Interviewer: How does a nanobody grip a face of β-strands where acidic side chains lie among aromatic and aliphatic ones? The target is an actinomycete protein annotated as polyketide cyclase / dehydrase and lipid transport.

Target sequence: MPSVDVVDETFLAVPPEVVAAEFAAPASWARWWPDLSVAVDTDRGVQGIRWTVTGALVGSMEVWLEPVLDGTVLHYFLRADPSGPGGRPVPASPRRGAAEARRRQRAAKAVAFACKDRLEAGRAPGEPPPR

Starting nanobody, numbered sequentially: QVQLVESGGGLVQAGGSLRLSCAASGSIARLYVMGWYRQAPGKQRELVATILSSGSTHYADSVKGRFTISRDNAKNTVYLQMNSLKPEDTAVYYCRHKQFEMGSPSDYWGQGTQVTVSS

The predicted pose of the binder on its target:
Amino acid sequence: MPSVDVVDETFLAVPPEVVAAEFAAPASWARWWPDLSVAVDTDRGVQGIRWTVTGALVGSMEVWLEPVLDGTVLHYFLRADPSGPGGRPVPASPRRGAAEARRRQRAAKAVAFACKDRLEAGRAPGEPPPR
Amino acid sequence: QVQLVESGGGLVQAGGSLRLSCAASGSIARLYVMGWYRQAPGKQRELVATILSSGSTHYADSVKGRFTISRDNAKNTVYLQMNSLKPEDTAVYYCRHKQFEMGSPSDYWGQGTQVTVSS
Repeated sequence: MPSVDVVDETFLAVPPEVVAAEFAAPASWARWWPDLSVAVDTDRGVQGIRWTVTGALVGSMEVWLEPVLDGTVLHYFLRADPSGPGGRPVPASPRRGAAEARRRQRAAKAVAFACKDRLEAGRAPGEPPPR
Repeated sequence: QVQLVESGGGLVQAGGSLRLSCAASGSIARLYVMGWYRQAPGKQRELVATILSSGSTHYADSVKGRFTISRDNAKNTVYLQMNSLKPEDTAVYYCRHKQFEMGSPSDYWGQGTQVTVSS
């Protein structure tokens, strides 16, 4: 049972295809999660993506994209343990696990809001806002 | 193993108000997305309002400004306050609970509660 368990939900006023493309870009992963290495476990296209996680944490990370009205609810999941010797998962104590989950919750929300701000403005990096 | 029970429906005159409740019971691990849908005779079921675990709310244009969704996590209950009701709001209202787990989402629906708005 993972000692770090994070769930987050953010509404983005763009179609799921747009959100999926953002999360499928490997260049973004190193920027968003600099202390993690991720490998695609399952690619569900416009429904989301699941990664195997190594690095500072060992486990699984996933997004599910739910179409809601004219937008998308981005569901984020992280279930992992701190990494120990040989890259093996070492469950954190409840206190340290909760502290790490809070840090990862904030990071997940920051990623979600950065995506939200960029995609709802209609910009790729460097593009003007849509009319 | 999640059961949803709607209540609060009934007959009301146009301009009136109703408050729907949806109580969730059973093996509830986490309540993520809760929502209300409605289905009028001969029409497809449509989303009315949804509320995220964060408390963020989203509404269909047809009810925006008139309906309010809220939740009480201690009671595992979601509410729909419906004000300024119109005959067009006549429908069976369904509560939906969407539970997202890694690997697979699950949907649960209530049996519905009738709302009838008379002229």

Designer: It has to cover greasy surface while giving the charges partners. All structures and binding effects here are computed, not measured. At the start, the binder's CDR1 lies near target D5 and V7, CDR2 near E9 and F11, and CDR3 across E62, W64, E66 and F77.

Interviewer: What does F100L do in CDR3?

Designer: It comes out behind the start in the prediction. The binder's F100 rests against target W64, E66, H75 and F77. The mutant has no reliable pose, so I can only infer that leucine is too small for that patch.

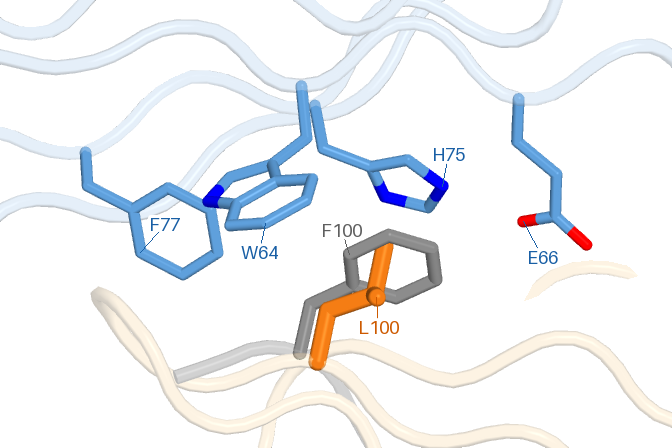
F100L beside target W64, E66, H75 and F77, with the old side chain gray, the new one orange and target residues blue. Each close-up shows one of several predicted models, with close polar atoms joined by dashes; a bond that most other predictions lack is treated as absent in the text.

Interviewer: And R30Y+M102D+P105Y?

Designer: This scores below the start. The binder's R30 forms a salt bridge with target D5, M102 lies against S60, E62, F77 and R79, and P105 touches W64. Aspartate near E62 could be repelled, but the mutant's pose is too uncertain to assign blame.

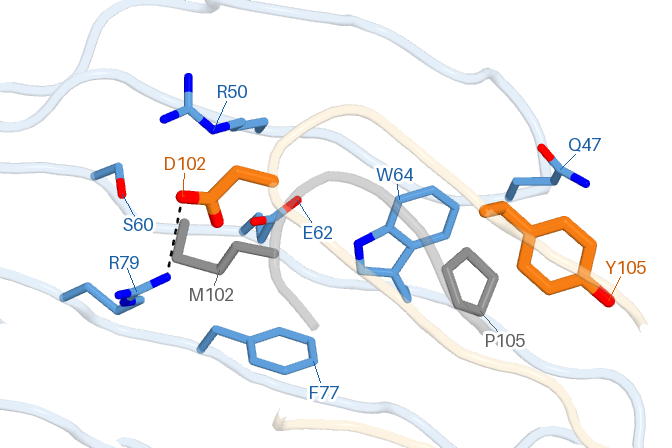
M102D and P105Y near target E62, W64, F77 and R79.

Interviewer: What about L31D+M102I?

Designer: Predicted affinity increases, making this the running best. In CDR1, L31 has no stable contact, whereas D31 meets target V7 and F77 and hydrogen-bonds to H75, though it sits near the like charge of E9. I102 keeps methionine's partners, and the binder's R96 loses its salt bridge to target E66. The new contacts suggest position 31 helps, but neither replacement is isolated.

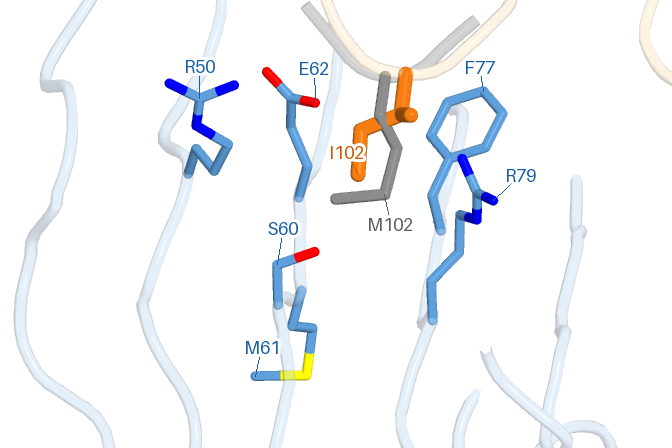
M102I among target S60, E62, F77 and R79.

Interviewer: How does D31S+V33I+H58I fare?

Designer: It outperforms the running best in silico and takes its place. S31 hydrogen-bonds to both E9 and H75 on the target, without aspartate's charge. I33 extends valine's contact with E66 to V73 and H75, while I58 in CDR2 adds V68 and L69 to histidine's F11. The binder's R96 and K98 both form salt bridges with E66. Less repulsion and fuller hydrophobic cover may each contribute.

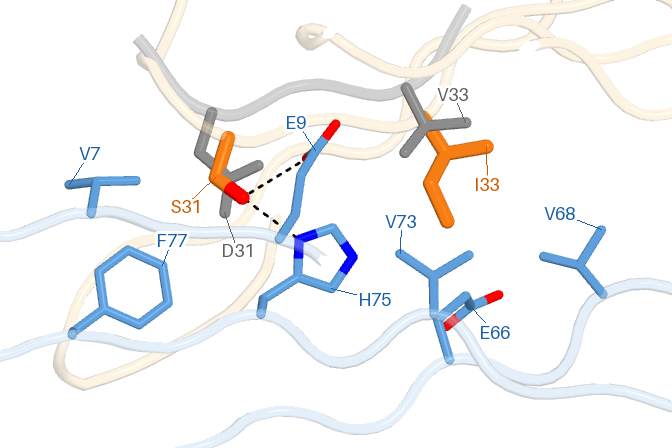
D31S and V33I near target E9, E66, V73 and H75.

Interviewer: What happens with L52Y+S53G+E101R?

Designer: Predicted affinity decreases. In CDR2, Y52 reaches beyond leucine's partner, target V73, and hydrogen-bonds to E66. But G53 gives up serine's hydrogen bonds to E9, R101 loses the backbone bond to W64, and the binder's S31 loses its bonds too. Those losses plausibly outweigh the gains.

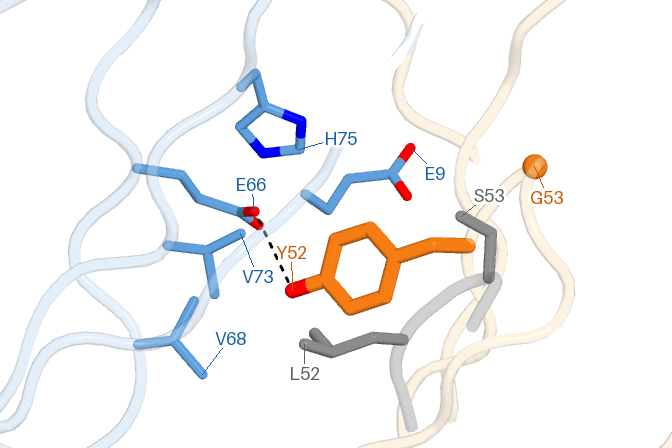
L52Y and S53G near target E9, E66 and V73.

Interviewer: And Y32V+I33N+S104R?

Designer: That underperforms the running best in silico. Binder positions 32 and 104 only graze the target, before and after. N33 trades isoleucine's packing against target E66, V73 and H75 for a hydrogen bond to E66, which loses its salt bridges to R96 and K98. That looks like a poor exchange.

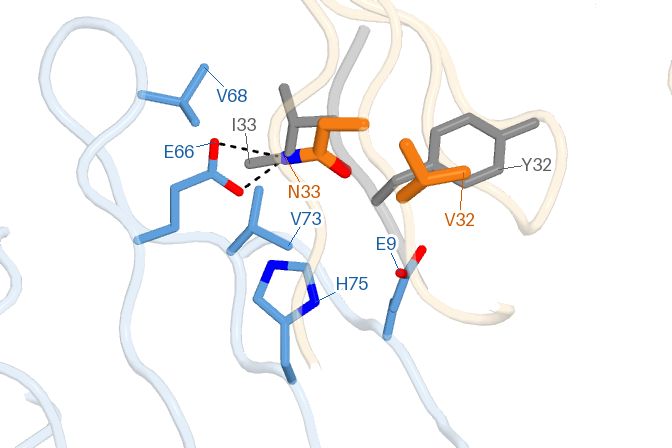
I33N and Y32V near target E9, E66, V73 and H75.

Interviewer: What of T50F+I102V+S104F?

Designer: It comes out far behind in the prediction. F50 in CDR2 leans on target V68, which threonine only brushes. The shorter V102 touches F77 and R79 but lets go of S60 and E62, and F104 finds no lasting partner. The binder's E101 also loses its bond to W64, so a loosened CDR3 may be responsible.

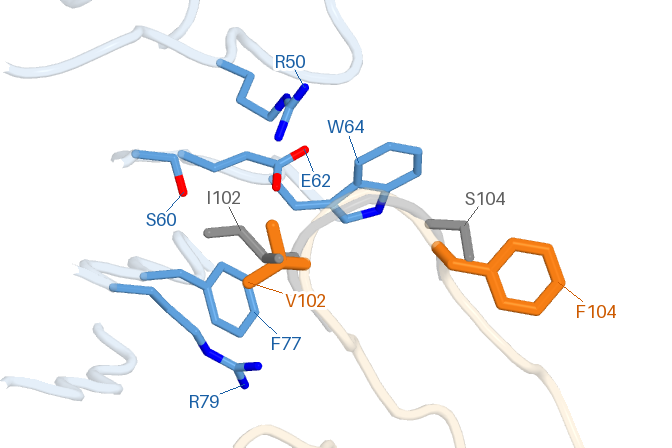
I102V and S104F near target S60, E62, W64 and F77.

Interviewer: How about Y59T+F100L+S104H?

Designer: This scores far below the running best. L100 keeps target H75 and F77 but loses W64 and E66, supporting the idea that the patch needs a broad ring. Binder position 59 stays marginal, and H104 loses serine's faint touch on W64. Either could add to the drop.

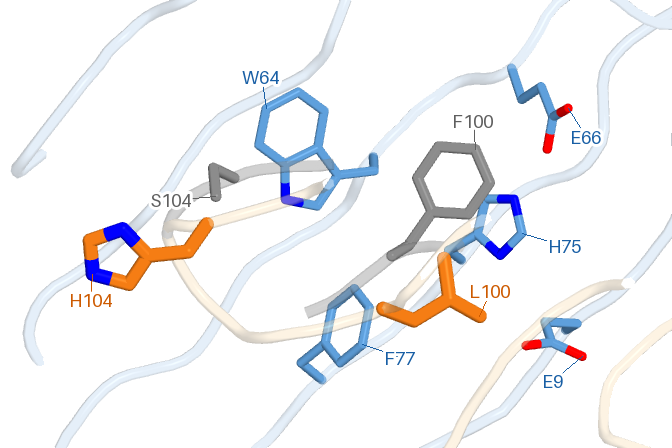
F100L and S104H near target W64, E66, H75 and F77.

Interviewer: What does S31L do alone?

Designer: It is expected to reduce affinity sharply. Leucine touches target V7 and F77 but cannot make serine's hydrogen bonds to E9 and H75, and the binder's R30 and I33 also lose packing. I infer that a small polar side chain suits this spot.

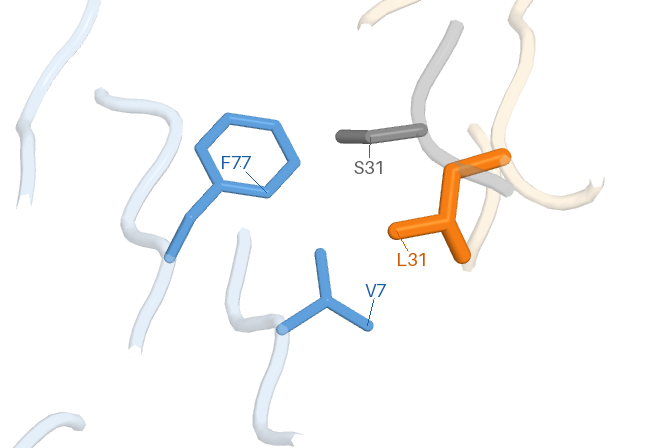
S31L beside target V7 and F77, with the old binder laid onto the new pose.

Interviewer: And G103N, in CDR3?

Designer: It underperforms in silico. Glycine's backbone hydrogen-bonds to target E62, whereas asparagine bonds to R50. The binder's neighbouring I102 slips off S60 and E62, and E101 loses its bond to W64. Glycine probably permits a loop shape that asparagine disturbs.

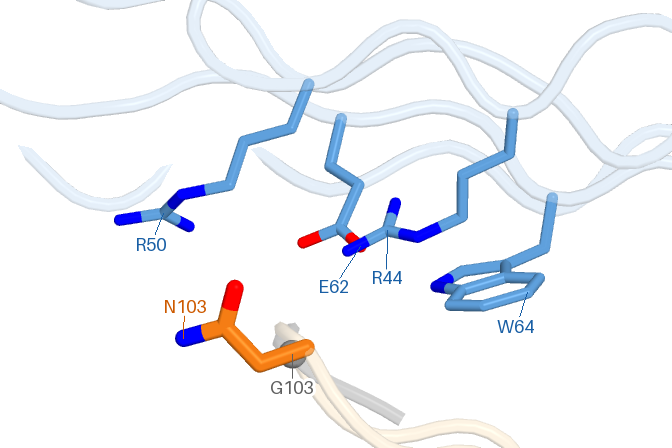
G103N near target R50, E62 and W64.

Interviewer: What about S53H?

Designer: The mutant scores below the running best. Histidine keeps the backbone bond to target E9, but merely rests against it where serine's side chain makes a hydrogen bond. The binder's S31 also loses its bond to H75. The small hydroxyl seems the better fit.

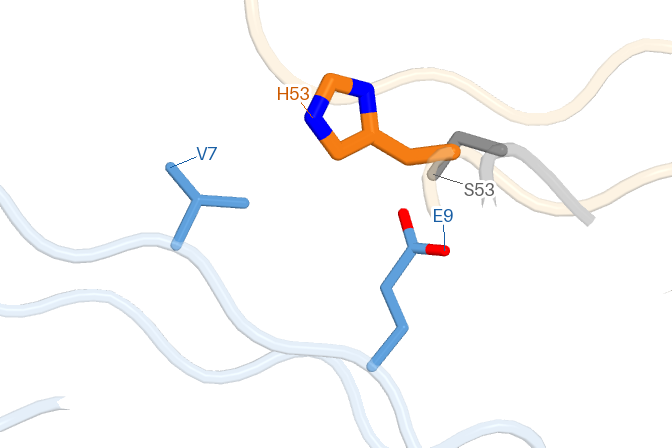
S53H near target V7 and E9.

Interviewer: How does R30S+Y32R+S104G compare?

Designer: Predicted affinity decreases steeply. None of the new residues holds a stable contact. Y32 and S104 have little to lose directly, but R30 has its salt bridge to target D5 and packing against V7. That loss is a likely contributor, though it isn't isolated.

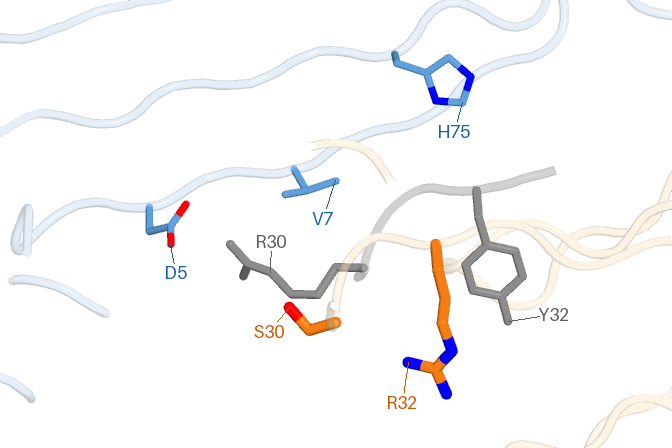
R30S and Y32R near target D5, V7 and H75.

Interviewer: And R96K+F100Y?

Designer: It comes out behind in the prediction. The shorter K96 fails to keep arginine's salt bridge with target E66. Y100 retains W64, H75 and F77 and hydrogen-bonds to E66, which apparently doesn't compensate. Tyrosine's own effect remains unknown.

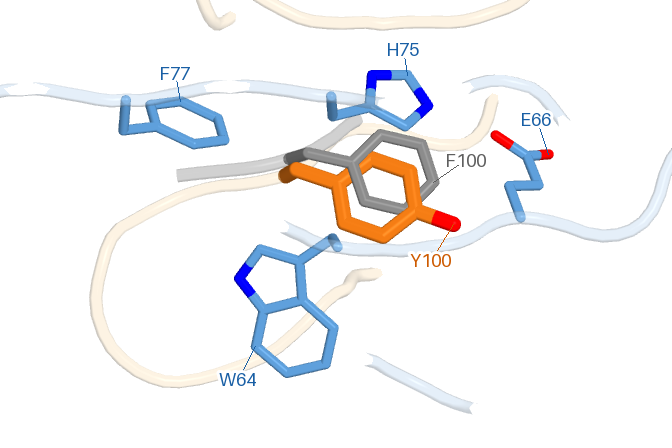
F100Y among target W64, E66, H75 and F77.

Interviewer: What does P105N do?

Designer: It is expected to enhance affinity greatly and becomes the running best. Proline and asparagine both lie against target W64, and the binder's I33 even loses H75, so the contacts don't explain it. Perhaps removing proline's constraint lets CDR3 settle better.

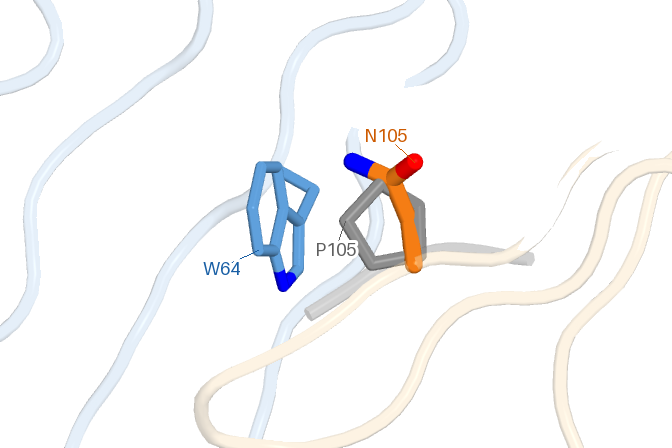
P105N beside target W64.

Interviewer: And I58R?

Designer: Predicted affinity is essentially unchanged, so I58 stays. Arginine keeps target F11 but loses V68 and L69, while the binder's I33 regains H75. This position appears tolerant.

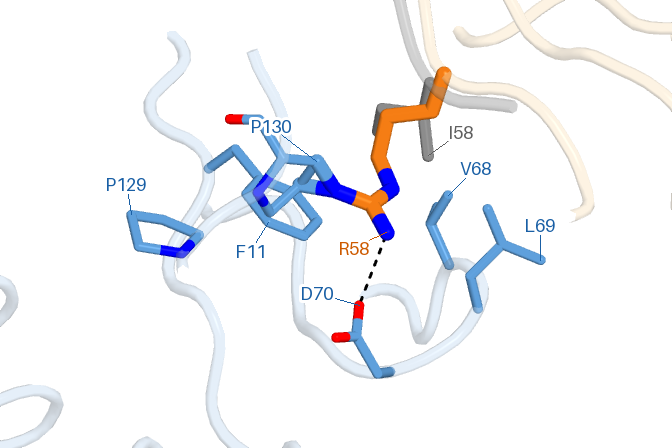
I58R near target F11, V68 and L69.

Interviewer: Which design is best overall?

Designer: The one carrying L31S+V33I+H58I+M102I+P105N. It scores far above the start, with a confidently predicted interface.

Final sequence: QVQLVESGGGLVQAGGSLRLSCAASGSIARSYIMGWYRQAPGKQRELVATILSSGSTIYADSVKGRFTISRDNAKNTVYLQMNSLKPEDTAVYYCRHKQFEIGSNSDYWGQGTQVTVSS

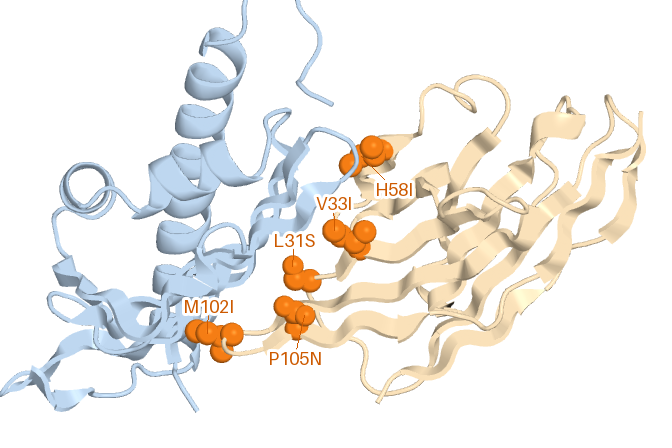
The final complex, with the target pale blue, the binder pale orange and side chains that differ from the start as orange spheres.

Interviewer: What does this target want from a binder?

Designer: The predictions favor partners for its acidic residues: small hydroxyls at binder positions 31 and 53 for target E9, R30 for D5, and R96 with K98 for E66. They favor phenylalanine at 100 over target W64, H75 and F77, glycine at 103 beside E62, and asparagine over proline at 105. Isoleucine fits at 33 and 102, although that evidence comes from combined replacements, and 58 accepts isoleucine or arginine. They argue against leucine at 31 or 100, and against larger side chains at 53 or 103 that gain a contact at the cost of existing hydrogen bonds.